Shaping a nanobody against an archaemetzincin

The target is an archaemetzincin, a member of a zinc metalloprotease family, from an unclassified Candidatus Bathyarchaeota archaeon. The sequence used may be a single domain of the protein.

Target sequence: MIVSVVPVGKVEESILKCVGEALSSAFPRTSYTILGEEVPIPRRAYNPFRRQYRAGLILTRILEVAEALGVDRALGVLDVDIYAPRMNFIFGEAQCPGRAALISLYRLRPEFYGFPRDMRLLKERAVKEAIHEIGHTLGLGHCSNPKCVMAFSLHIGMTDRKHPKFCEACRLEVEKRIREVP

The binder is a nanobody of 125 residues, with positions numbered sequentially along the chain.

Starting design: QVQLQESGGGLVQAGGSLRLSCAASGRTSSIAAMGWFRQAPGKEREFVATILWSSDFAYYTDSVKGRFTISRDNAKNTVYLQMNSLKPDDTAVYYCAARRSTYGLPTDPEKYNYWGQGTQVTVSS

The site centers on a target helix carrying R61, E64, V65, E67, A68 and L69, followed by a loop at G70. Around it lie L35, E37, R73, R99 and P182. The binder meets this surface mainly through CDR2 and CDR3. Both chains have an R99, so keep the two apart.

All structures and effects on binding here come from computation, not experiment. Each mutant is built on and compared with the working design, the best one so far.

F57N, in CDR2, is predicted to weaken binding greatly. The binder's F57 lies against target R61, E64, V65 and A68, whereas the mutant cannot be placed reliably. A small polar amide is probably a poor substitute for a ring covering this helix face.

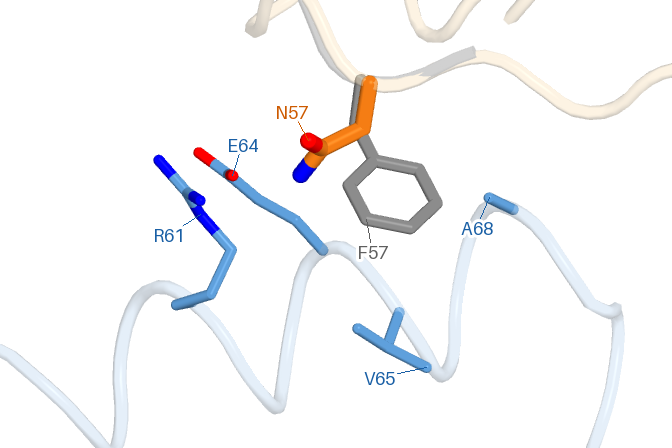
F57N overlaid on the earlier pose near target R61, E64, V65 and A68, with the old side chain gray, the new one orange and target residues blue. Throughout, dashed lines are the polar contacts of just the one model drawn; the text counts only contacts that most of the models share.

With M34V, in CDR1, predicted binding is improved. Neither side chain makes lasting contact with the target, so contacts do not explain the gain, though valine may settle better within the nanobody. V34 enters the working design.

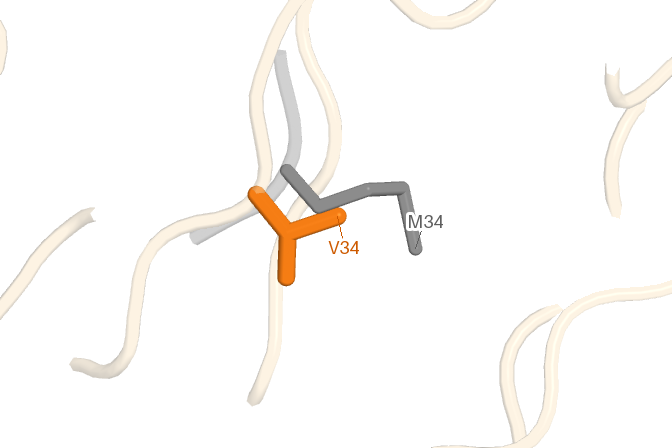
M34V, with no target residue near enough to draw.

Y103F, G104R and L105W together, all in CDR3, have a strongly negative predicted effect. Beforehand, Y103 rests on target R99 and P182, G104 forms a backbone hydrogen bond with G70, and L105 grazes L69 and G70. Afterward there is no dependable pose. Added bulk may disrupt the close backbone approach, but no single mutation can be blamed.

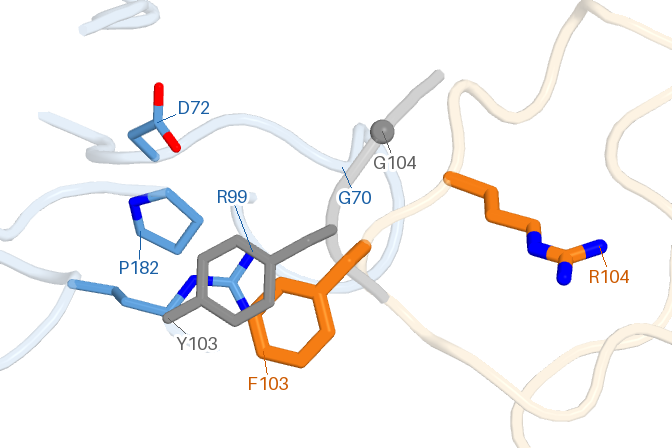
G104R and Y103F near target G70, D72, R99 and P182.

The CDR3 mutant P106A is a far better predicted binder. Alanine keeps proline's packing against target L69 and adds a hydrogen bond between the two backbones. Proline has no amide hydrogen to donate, so freeing that group is a likely cause. Elsewhere, binder Y59 gains contact with target L35, and the binder's R99 now hydrogen bonds to the backbone of E67 and A68. A106 is carried forward.

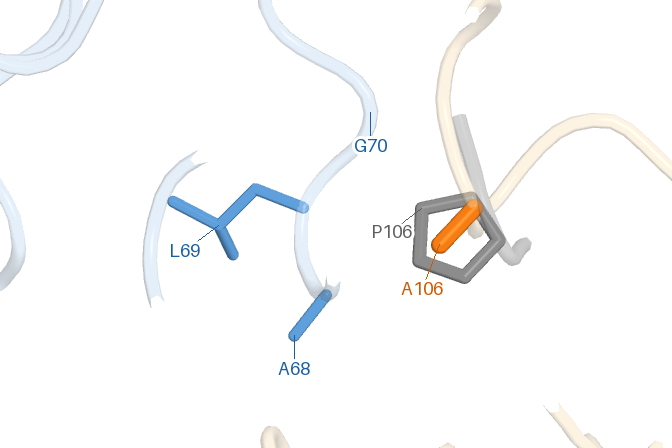
P106A beside target A68, L69 and G70.

For T102Y, also in CDR3, predicted binding is reduced. Threonine leans on target E67 and hydrogen bonds to the target's R99 through both backbone and side chain. Tyrosine keeps the packing and the backbone bond but loses the other, probably because its hydroxyl sits too far out.

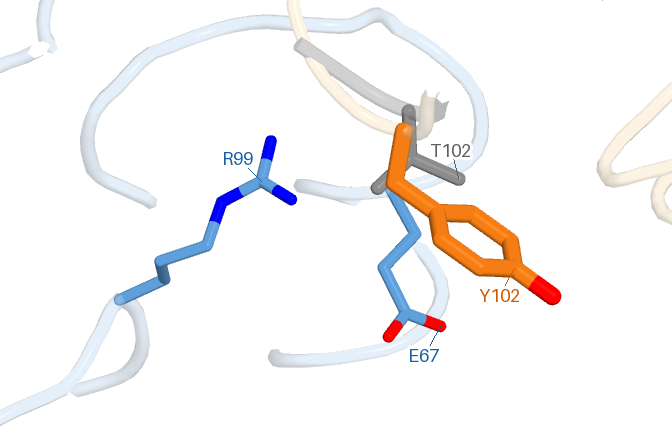
T102Y with target E67 and R99.

Combining L52E and S55N in CDR2 with T102I gives a much poorer predicted binder. L52 had lain against target E64, E67 and A68, S55 had hydrogen bonded to E64, and T102 to the target's R99. The mutant has no trustworthy pose. A glutamate beside two target glutamates could be repelled, and isoleucine lacks a hydroxyl, but these effects cannot be separated.

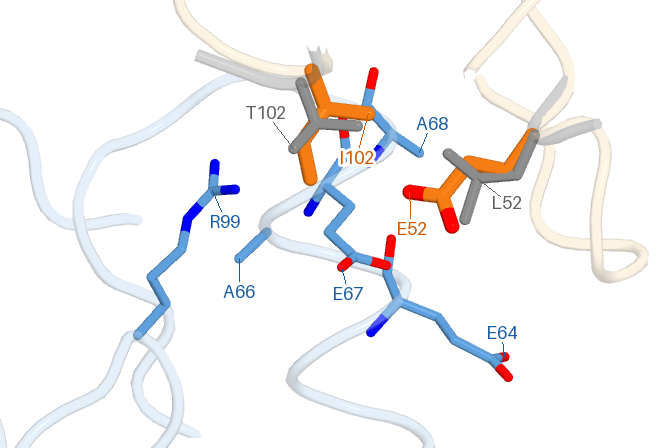
T102I and L52E overlaid on the earlier pose, near target E64, E67, A68 and R99.

T102W is predicted to weaken binding sharply. Like tyrosine, tryptophan retains the E67 contact and the backbone bond to the target's R99 while giving up the side-chain bond. A larger ring apparently does not make up for that loss.

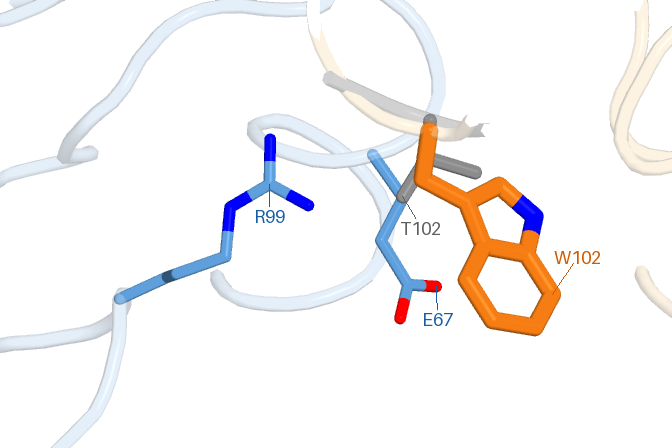
T102W next to target E67 and R99.

The predicted effect of T50S, in CDR2, is negative. Both residues only brush target A68, yet S55 stops packing on target E64, Y59 leaves L35, and the binder's R99 loses its bond to the E67 backbone. Threonine's methyl group may help position the neighboring loops.

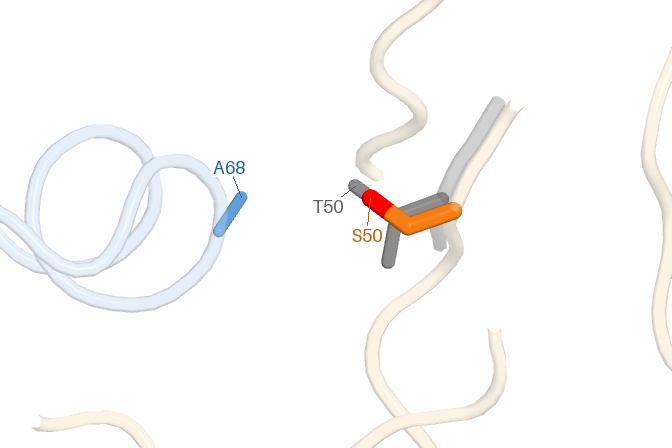
T50S near target A68.

With F57Y, Y103Q and G104Y together, predicted binding is greatly reduced. The nanobody shifts, and residue 57 leaves target V65 and A68 for a patch of Y113, F115, L121, R125 and I156. Q103 has no steady partner, and Y104 merely skims G114 in place of the backbone bond to G70. These contacts belong to a different pose, so they say little about tyrosine at the original site.

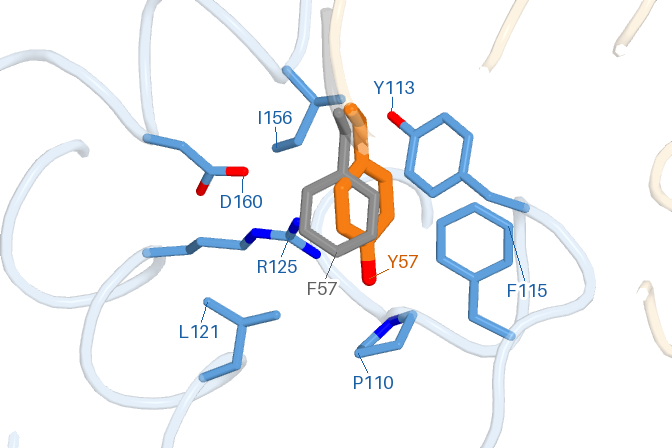
F57Y, with the old binder overlaid on the new pose, among target Y113, F115, L121, R125 and I156.

T102P makes a far poorer predicted binder. Again the E67 packing and the backbone bond to the target's R99 survive, and the side-chain bond does not. Proline is small, so bulk cannot be the whole explanation at this position. The loss of threonine's well-placed hydroxyl is common to every substitution tried.

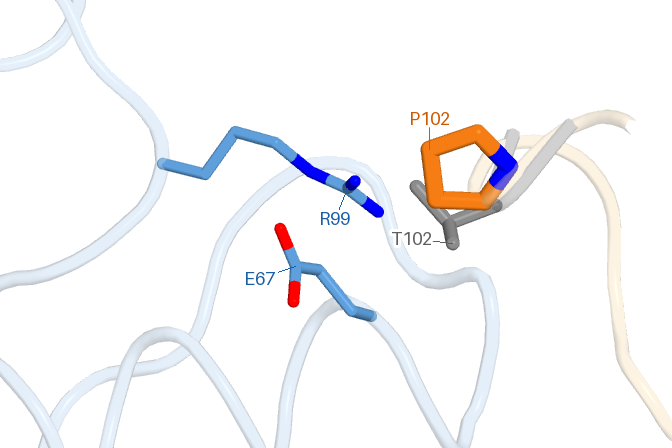
T102P alongside target E67 and R99.

F57W leaves predicted binding essentially unchanged. In the working design, phenylalanine covers target V65 and A68, and tryptophan extends this to L35, R61 and L69. Either ring seems to serve, and touching more residues need not be an advantage. F57 stays.

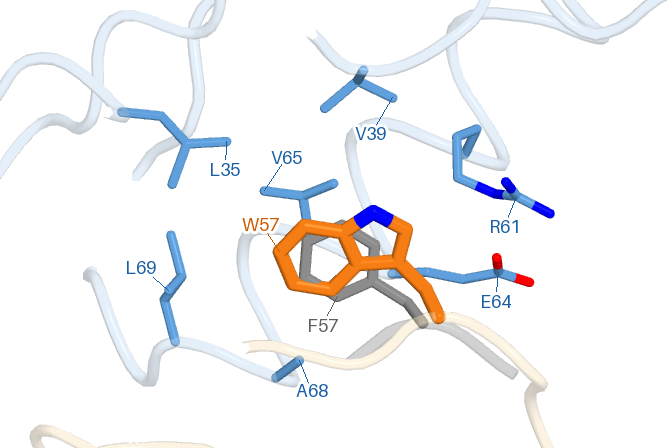
F57W against target L35, R61, V65, A68 and L69.

L52R, A58T and Y103R in combination are predicted to weaken binding. R52 forms a salt bridge with target E67 and still touches A68, but loses leucine's contact with E64. CDR2 position 58 stays clear of the target. R103 packs on target R99 and P182 as tyrosine did, while bringing positive charge close to target R73 and R99. The salt bridge does not rescue the set, and the source of the loss is unresolved.

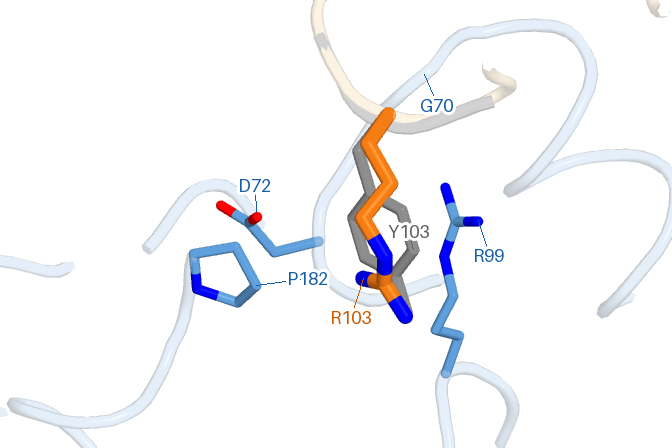
Y103R near target G70, D72, R99 and P182.

For L52I, F57V and the binder's CDR3 mutation R99Y, the predicted effect is strongly negative. The original residues cover the target helix from E64 to A68 and hydrogen bond to its backbone, while the mutant finds no convincing placement. Losing both the aromatic ring and arginine's hydrogen bond donors is a plausible reason, though neither is isolated here.

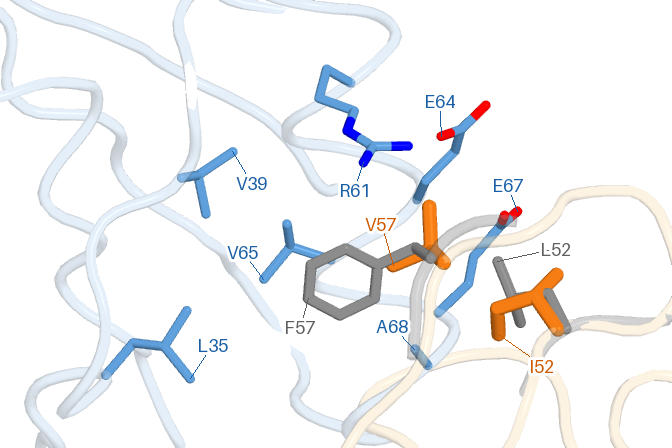
F57V and L52I overlaid on the earlier pose, near target E64, V65, E67 and A68.

The CDR2 mutant with L52V, D56E and Y59A is a poorer predicted binder. Valine keeps target E67 and A68 but no longer reaches E64. Alanine only grazes A68 and L69, where tyrosine had covered L35 and L69, and position 56 has no lasting contact either way. F57 picks up E64, but S55 loses its hydrogen bond to that residue and the binder's R99 loses its bond to A68. Shorter side chains probably leave the helix less snugly held.

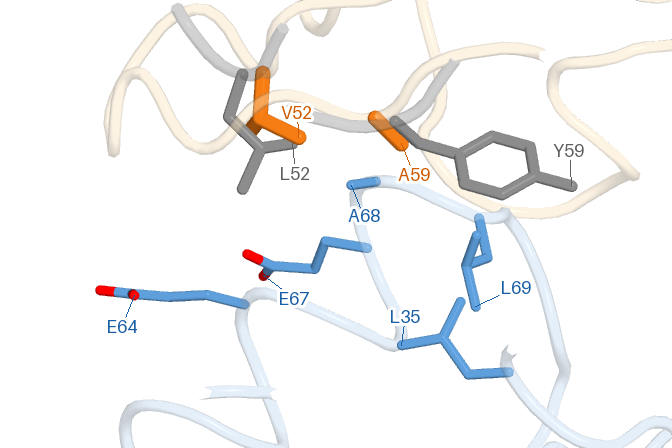
L52V and Y59A around target L35, E64, E67, A68 and L69.

A32K in CDR1, with R100E and Y103R in CDR3, is predicted to strengthen binding. Positions 32 and 100 have no steady target contact before or after. R103 again preserves the packing on target R99 and P182, despite like charges nearby at R73 and R99. The contacts do not account for the gain, and since R103 also appeared in a losing combination, it cannot be given the credit. All three mutations join the working design.

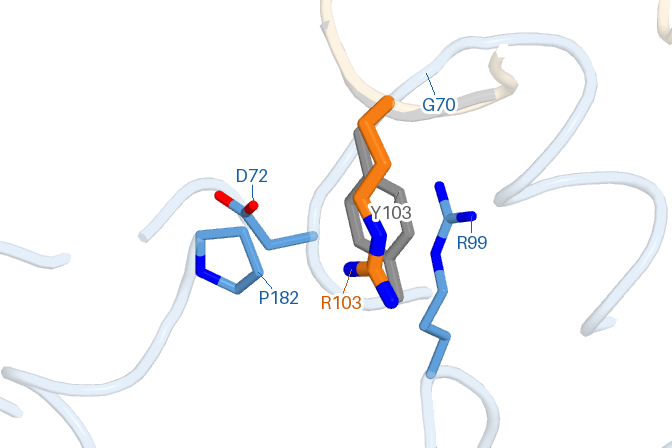
Y103R beside target G70, D72, R99 and P182.

The best design overall carries A32K, M34V, R100E, Y103R and P106A. It is a far better predicted binder than the starting design, and its interface is modelled with confidence.

Final design: QVQLQESGGGLVQAGGSLRLSCAASGRTSSIKAVGWFRQAPGKEREFVATILWSSDFAYYTDSVKGRFTISRDNAKNTVYLQMNSLKPDDTAVYYCAARESTRGLATDPEKYNYWGQGTQVTVSS

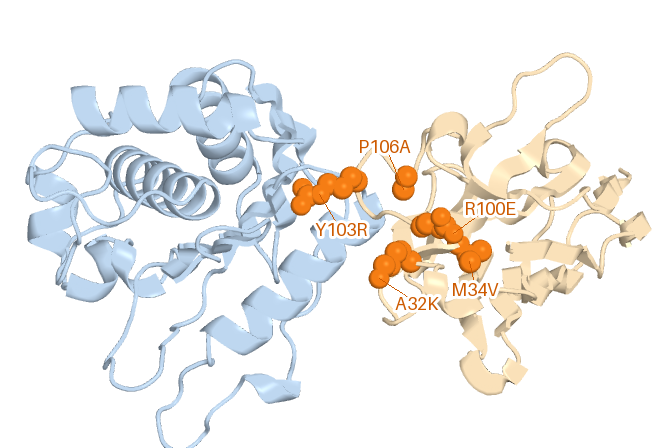
The final complex, with the target pale blue, the binder pale orange and the side chains that differ from the start as orange spheres.

For this target, the predictions favor nonpolar cover over the helix and hydrogen bonds around its end. In the binder's CDR2, position 57 suits an aromatic ring, either phenylalanine or tryptophan, and threonine is preferred to serine at 50. L52, S55 and Y59 are worth keeping, although they were changed only in combinations.

In CDR3, the clearest gain comes from alanine in place of proline at 106, which allows backbone pairing with target L69. Position 102 favors threonine, with its hydroxyl bonded to the target's R99. The best design also retains G104 against target G70 and its own R99 against the helix backbone, while 103 accommodates tyrosine or arginine. The predictions argue against a small side chain at 57, against aromatic rings or proline at 102 and, more tentatively, against bulk at 104 or negative charge at 52.